Nanobody recognition of a Brevibacterium glutaredoxin family protein

The surface that the binder covers on this glutaredoxin family protein from Brevibacterium is built from helices, strands and loops, and it mixes charged, polar and hydrophobic side chains. The binder is a nanobody (VHH), a single antibody domain whose framework carries the loops CDR1, CDR2 and CDR3. All the structures and binding effects described here are computed, and none is measured.

Target sequence: MSVELTFLTRPGCGLCVTAMDVIEDTLGEHIAAGDVTVTTVDIETDADLIAQHEWDIPVVLLNGRKHAKHRIDGTRLKRTVETLLARG

Starting nanobody: EVQLVESGGGLVQAGGSLRLFCAASGFTTNDYWAAWLRQAPGKRREWVADIDSDGYPDYADSVKDRFTISRDNAKNTVSLQMNSLKPEDTAIYFCAREDVGYARSPPSPLILKIYWGQGTQVTVSS

Co-folded model of the target and the binder:
Amino acid sequence: MSVELTFLTRPGCGLCVTAMDVIEDTLGEHIAAGDVTVTTVDIETDADLIAQHEWDIPVVLLNGRKHAKHRIDGTRLKRTVETLLARG
Amino acid sequence: EVQLVESGGGLVQAGGSLRLFCAASGFTTNDYWAAWLRQAPGKRREWVADIDSDGYPDYADSVKDRFTISRDNAKNTVSLQMNSLKPEDTAIYFCAREDVGYARSPPSPLILKIYWGQGTQVTVSS
Repeated sequence: MSVELTFLTRPGCGLCVTAMDVIEDTLGEHIAAGDVTVTTVDIETDADLIAQHEWDIPVVLLNGRKHAKHRIDGTRLKRTVETLLARG
Repeated sequence: EVQLVESGGGLVQAGGSLRLFCAASGFTTNDYWAAWLRQAPGKRREWVADIDSDGYPDYADSVKDRFTISRDNAKNTVSLQMNSLKPEDTAIYFCAREDVGYARSPPSPLILKIYWGQGTQVTVSS
């Protein structure tokens, strides 16, 4: 019944700040209700993550599957999350 | 073995157009994201455009409205149409293919494998 949202980010990333604002604006009620659980991952804490993702950030995964990167479309995010919640 | 090969680069006058192609071999699924990146002399590699497994594109602000990324799953190719080219678009252009899903156990849930081509030179003269 819940969706796991993983957010890959790093300090000093302006797009990451904008993307988190979209996530909160779009999914805030779902997060508060426990329908969506957000895990933030700082890629600078892991050399493998920085090697793979420094050109990709921010990255949003839903239940371990890449959904979006760089800029996040709130309408698309909401639609995908609500579809996942309906399935299970 | 998997391989990505870019083509279509060359010399073009400012205001002109080029179309780049990225041909993939050794891959057996269409469940991937594709991207174009570029590297100008003396600069860091920068993202240009990507396209997800459903065909949804996104672009860097510097190329939006001038470049179009597209994919042809039947031919296993990705392309980048570049219009209204400027001297600042001069760079080596690389295609990349990115895994969509991830099978690594916690606490490191994500090492997405990225495959890179060798690059193709685009030179825009004024």

Residues are numbered sequentially along each chain, without an antibody numbering scheme. Each candidate is made from the best design so far, the incumbent, and compared with it.

Candidate 1. With V100W/S108D/I114P in CDR3, computed binding goes down. The substitutions add a large aromatic ring, a negative charge and a backbone constraint. Neither this candidate nor the starting design can be placed reliably on the target, so contacts cannot explain the difference. The starting design remains the incumbent.

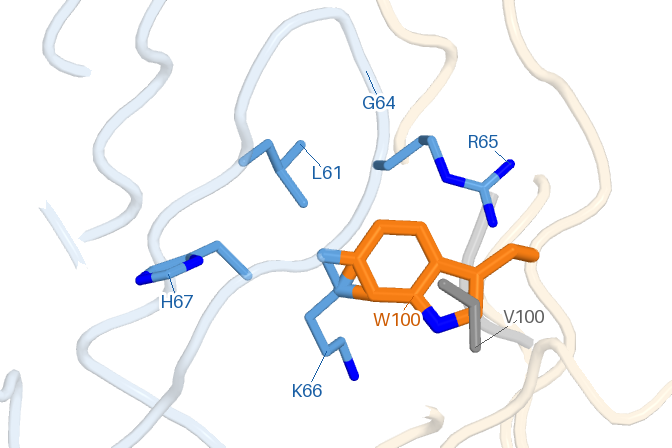
Binder substitution V100W is shown with the old side chain gray, the new one orange and target residues, including Arg65 and Lys66, blue. Throughout, dashed lines are the polar contacts of just the one model drawn; some don't hold up in repeat predictions, and the text doesn't count them.

Candidate 2. The CDR3 substitutions E98Q/L110H/I111K give higher predicted affinity. A defined binding pose emerges, in which binder Gln98 hydrogen-bonds to target Lys66 and binder His110 grazes target Thr6, Leu49 and His53. Binder Lys111 forms salt bridges with target Asp46 and Asp48 and lies against the helix bearing Asp48, Leu49 and Gln52. Charge pairing that isoleucine could not offer is a plausible contributor, although no single substitution can be credited. All three are carried forward.

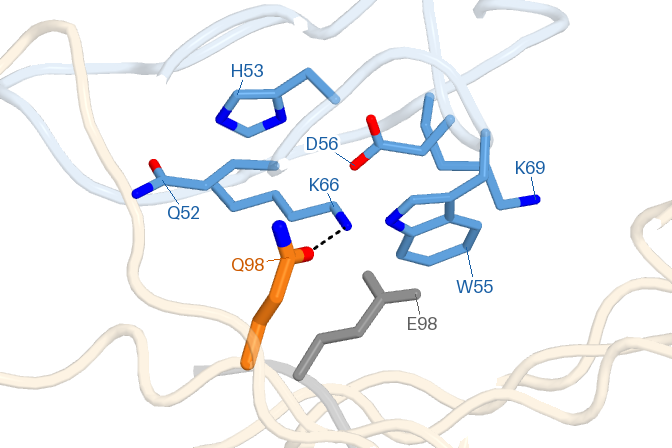
Binder substitution E98Q is shown with target Gln52, Trp55, Asp56 and Lys66.

Candidate 3. Q98W in CDR3 sends computed binding sharply down. The binder loses the amide that hydrogen-bonds to target Lys66, and the complex no longer has a dependable pose. The indole may be too bulky here, and it lacks an oxygen to accept the lysine's hydrogen bond. Gln98 stays.

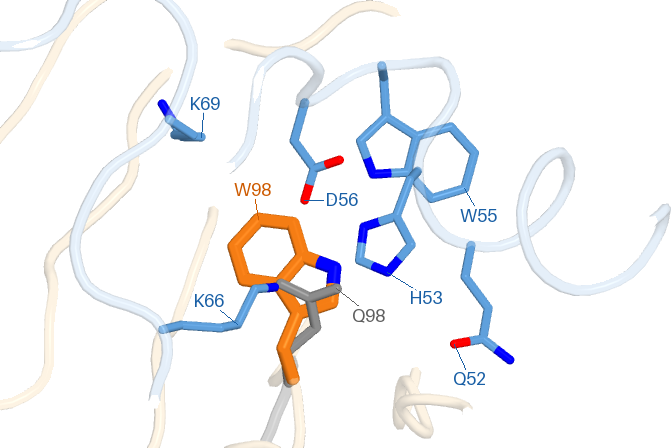
Binder substitution Q98W appears among target Gln52, Trp55, Lys66 and Lys69.

Candidate 4. For L112T/I114P in CDR3, predicted affinity is far lower. In the incumbent, binder Leu112 rests against target His53 and Lys66 and makes a backbone hydrogen bond to Gln52, while binder Ile114 contacts target Gln52 and Trp55. The candidate's placement is uncertain. Threonine offers less nonpolar surface and proline may distort the loop, so either could be responsible. Neither is kept.

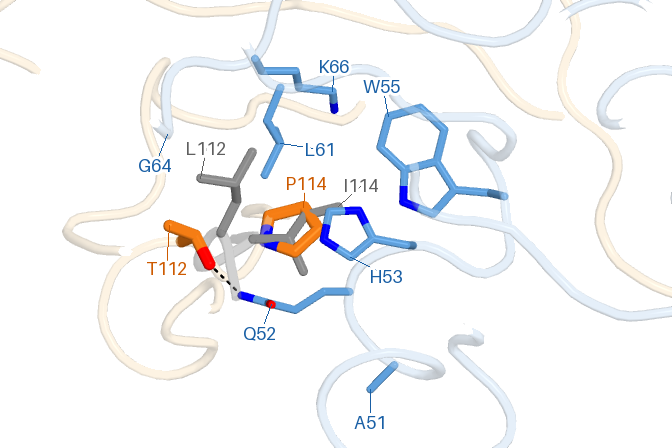
Binder substitutions L112T/I114P are drawn with target Gln52, His53, Trp55 and Lys66.

Candidate 5. Q98N shortens a CDR3 side chain by one methylene, and computed binding goes down steeply. The incumbent's hydrogen bond to target Lys66 gives way to a complex with no reliable geometry. Because asparagine retains the amide, the likely problem is reach: a polar group is useful only when held at a suitable distance and angle. The incumbent stands.

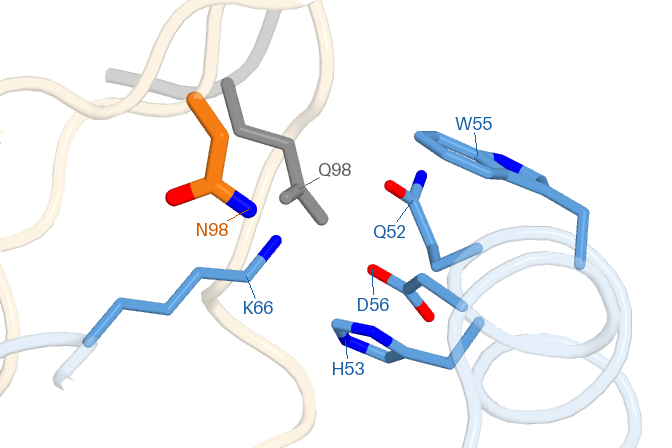
Binder substitution Q98N is seen with target Gln52, Trp55 and Lys66.

Candidate 6. With V100T/K113P in CDR3, computed binding goes up. Binder Val100 leans on Arg65 and Lys66 in a target strand; Thr100 keeps the Arg65 contact and forms a hydrogen bond between its backbone and that of Lys66. Binder Lys113 has no persistent partner, and Pro113 only brushes target Gln52. Threonine may suit the polar surroundings while preserving valine's branched shape, and proline may steady the loop, but their effects are not separated. Both enter the incumbent.

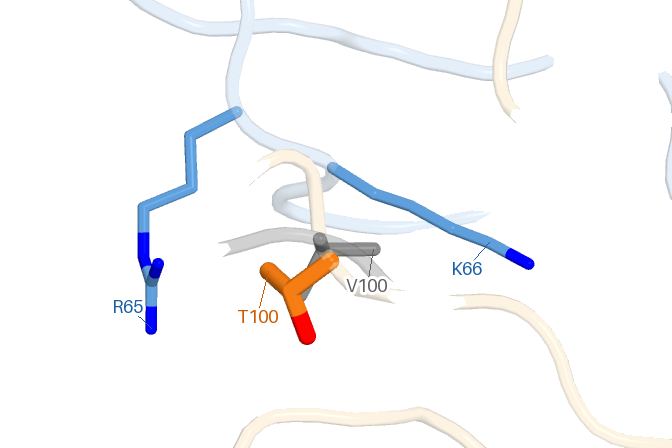
Binder substitution V100T is shown beside target Arg65 and Lys66.

Candidate 7. D50Y in CDR2 makes predicted affinity much lower. Binder Asp50 forms a salt bridge with target Lys69, whereas the tyrosine variant cannot be positioned with confidence. Loss of the complementary charge is the simplest reading, though the ring's bulk may add to the cost. Asp50 is retained.

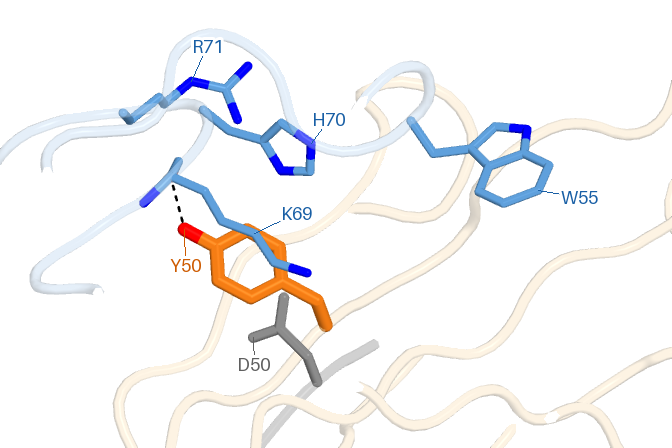
Binder substitution D50Y is drawn with target Trp55, Lys69, His70 and Arg71.

Candidate 8. D50G/Y102D/L112Y spans CDR2 and CDR3, and computed binding goes far down. In the incumbent, Asp50 pairs with target Lys69, Tyr102 lightly touches target Arg65, and Leu112 fits against target His53 and Lys66. No dependable pose remains after the substitutions. Removing the salt bridge might be enough, but the two CDR3 changes could also contribute. The candidate is set aside.

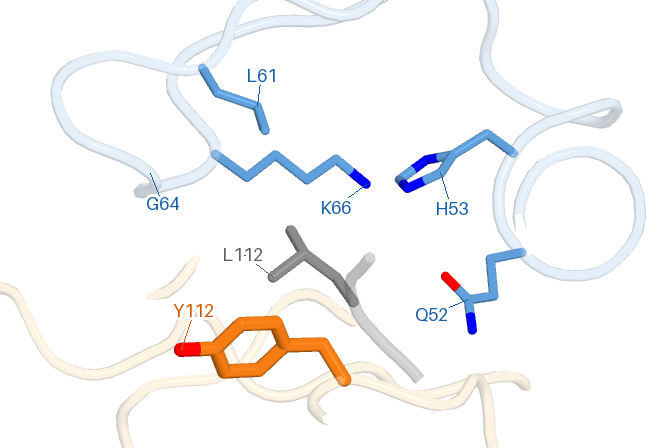
Binder substitution L112Y is laid onto the incumbent's pose, with target Gln52, His53 and Lys66.

Candidate 9. With D50L/T100D, in CDR2 and CDR3, predicted affinity is far lower. The pose becomes uncertain. Leucine roughly matches aspartate in shape but cannot replace its salt bridge to target Lys69. Aspartate at binder position 100 might attract target Arg65, yet it may support the backbone pairing with target Lys66 less well than threonine, which favors extended conformations. The incumbent is unchanged.

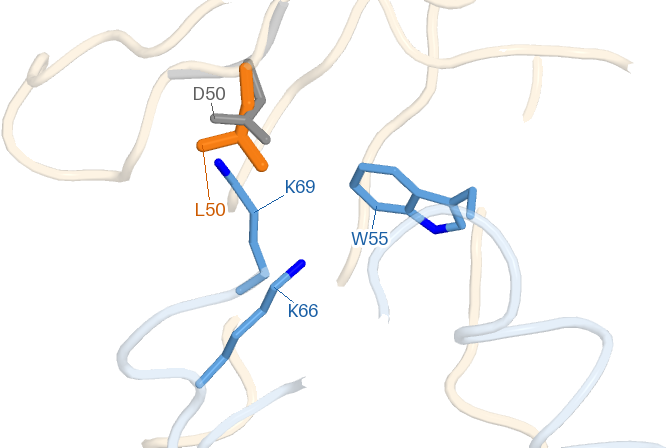
Binder substitution D50L is superimposed on the incumbent's pose, with target Trp55, Lys66 and Lys69.

Candidate 10. Q98E/P113D puts two acids into CDR3, and computed binding goes down sharply. The incumbent's Gln98 hydrogen-bonds to both target Lys66 and the backbone of target Gln52, while its Pro113 makes only glancing contact. Glutamate can accept hydrogen bonds but cannot donate as glutamine does, and losing proline may loosen the loop. With no reliable pose, both explanations are tentative. Neither substitution is kept.

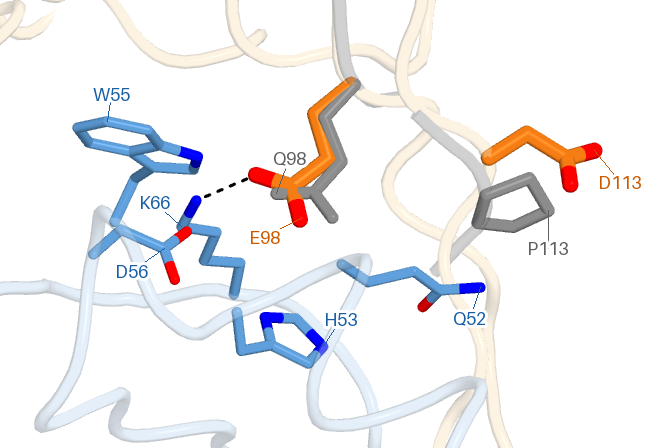
Binder substitutions Q98E/P113D appear with target Gln52, Asp56 and Lys66.

Candidate 11. D52W/H110M, in CDR2 and CDR3, yields much lower predicted affinity. Binder Asp52 forms a salt bridge with target Arg76, and binder His110 now sits against target Thr6 and Val41. The candidate has no well-defined placement. Tryptophan cannot preserve the charge pair and methionine may fit differently from the flat imidazole, but their shares of the loss are unknown. The incumbent holds.

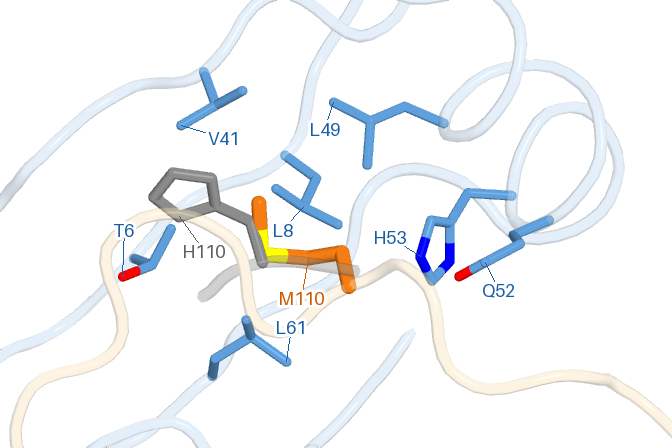
Binder substitution H110M is shown with target Thr6, Leu8, Val41 and Leu49.

Candidate 12. With K111R/P113R in CDR3, computed binding goes down. Binder Lys111 bridges to target Asp46 and Asp48 and contacts Leu49, whereas Arg111 merely skims target Gln52. Binder Arg113 finds no steady partner in place of proline's light touch on that glutamine. Positive charge alone therefore seems insufficient: either arginine fits the acidic patch poorly, or replacing proline shifts the loop. The binder keeps Lys111 and Pro113.

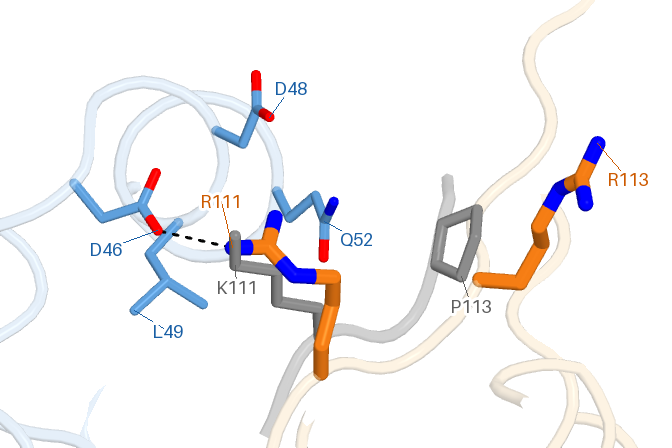
Binder substitutions K111R/P113R are drawn with target Asp46, Asp48, Leu49 and Gln52.

Candidate 13. For D50G/L112I, in CDR2 and CDR3, predicted affinity is far lower. No trustworthy pose is found. Glycine removes the carboxylate that pairs with target Lys69, and isoleucine moves the branch point of the side chain lying against target His53 and Lys66. The lost charge could account for the result, so tolerance for isoleucine remains unknown. The candidate is dropped.

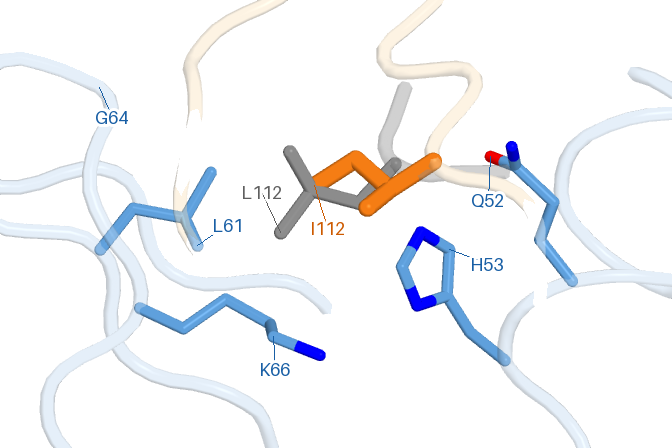
Binder substitution L112I is seen with target Gln52, His53, Leu61 and Lys66.

Candidate 14. D31K/K111V, in CDR1 and CDR3, takes computed binding steeply down. Binder Asp31 pairs with target Arg65, so lysine there replaces an attraction with a probable repulsion. Valine at binder position 111 cannot form the salt bridges to target Asp46 and Asp48. Disrupting both charged contacts plausibly explains why the pose is no longer defined. The incumbent stays.

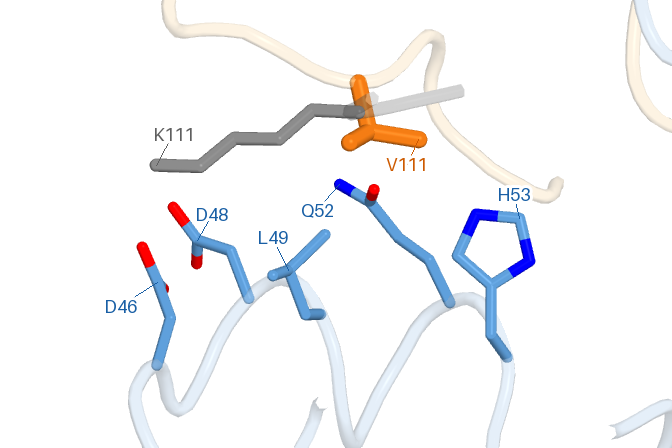
Binder substitution K111V is laid onto the incumbent's pose, with target Asp46, Asp48 and Leu49.

Candidate 15. G101A adds a methyl group to CDR3, and predicted affinity is higher. Binder Gly101 only grazes target Gly64 and Arg65, whereas Ala101 settles against Arg65. The gain belongs to this substitution alone. It may come from the added packing, from reduced backbone flexibility, or from both. Ala101 is carried forward.

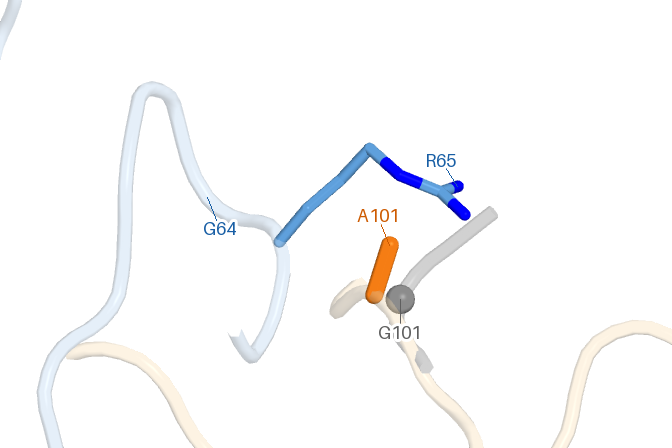
Binder substitution G101A is shown beside target Gly64 and Arg65.

Candidate 16. With D31E/R104A, in CDR1 and CDR3, computed binding goes far down. Binder Glu31 keeps aspartate's salt bridge to target Arg65, and binder Ala104 loses only arginine's faint contact with target Gly64. Binder Trp33 even gains a contact with target Ala68. These small differences do not explain so large a loss. Neither substitution is adopted.

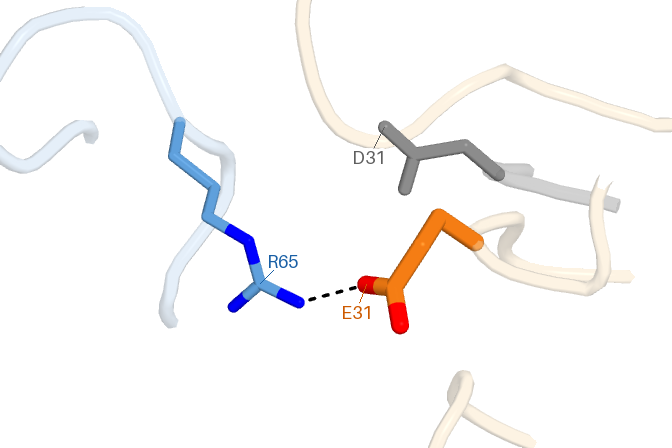
Binder substitution D31E is drawn with target Arg65.

Candidate 17. The CDR3 substitutions Q98E/A101R/L112T give much lower predicted affinity. The candidate cannot be placed reliably. Glutamate alters the group that hydrogen-bonds to target Gln52 and Lys66, arginine brings positive charge to where alanine meets target Arg65, and threonine offers less packing surface to target His53 and Lys66. Any of these could contribute, and the incumbent remains.

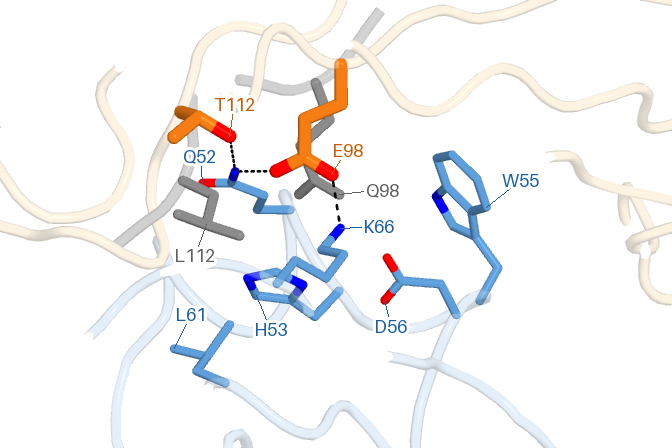
Binder substitutions Q98E/L112T appear with target Gln52, His53, Trp55 and Lys66.

The best design overall is candidate 15, which carries E98Q/V100T/G101A/L110H/I111K/K113P relative to the start, all in CDR3. Its predicted affinity is far higher than that of the starting nanobody, and its interface is modelled with moderate confidence.

Final nanobody: EVQLVESGGGLVQAGGSLRLFCAASGFTTNDYWAAWLRQAPGKRREWVADIDSDGYPDYADSVKDRFTISRDNAKNTVSLQMNSLKPEDTAIYFCARQDTAYARSPPSPHKLPIYWGQGTQVTVSS

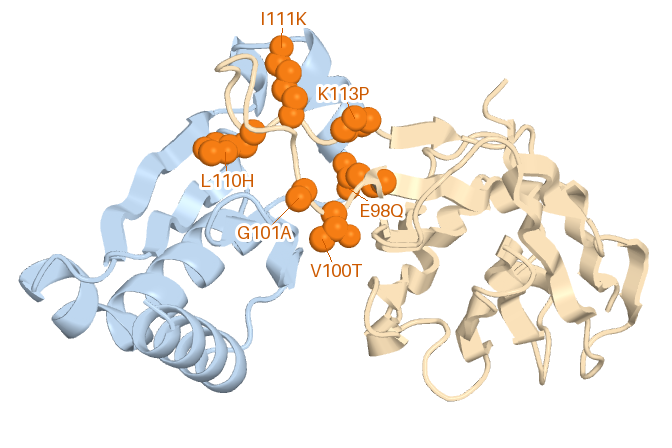
The final complex shows the target in pale blue and the binder in pale orange, with side chains that differ from the start as orange spheres.

The predictions favor a binder that matches the target's charges locally. Binder Asp31 meets target Arg65, binder Asp50 and Asp58 meet target Lys69, and binder Asp52 meets target Arg76. With the opposite polarity, binder Lys111 engages target Asp46 and Asp48. The evidence is most direct for binder Asp50, the only one of these positions substituted on its own.

Within CDR3, the predictions favor the length and neutral amide of Gln98, and alanine over glycine at position 101. Binder Thr100 and Tyr102 make backbone hydrogen bonds with target Lys66 and Gly64, and binder His110 rests on target Thr6. The aliphatic Leu112 and Ile114, on either side of binder Pro113, cover target Gln52, His53, Trp55 and Lys66. Binder Ala35 and the framework residues Leu37 and Trp47 also surround target Trp55, while binder Trp33 lies along target Lys66, His67 and Lys69, although no candidate tests these four positions.

The predictions disfavor tryptophan or asparagine at binder position 98, and every candidate that loses Asp50. They also disfavor combinations that replace binder Lys111, Leu112, Pro113 or Ile114, or restore Glu98, though individual costs there are unresolved. Even conservative substitutions deserve caution, since predicted binding at this surface appears to depend on side-chain reach and shape as well as charge.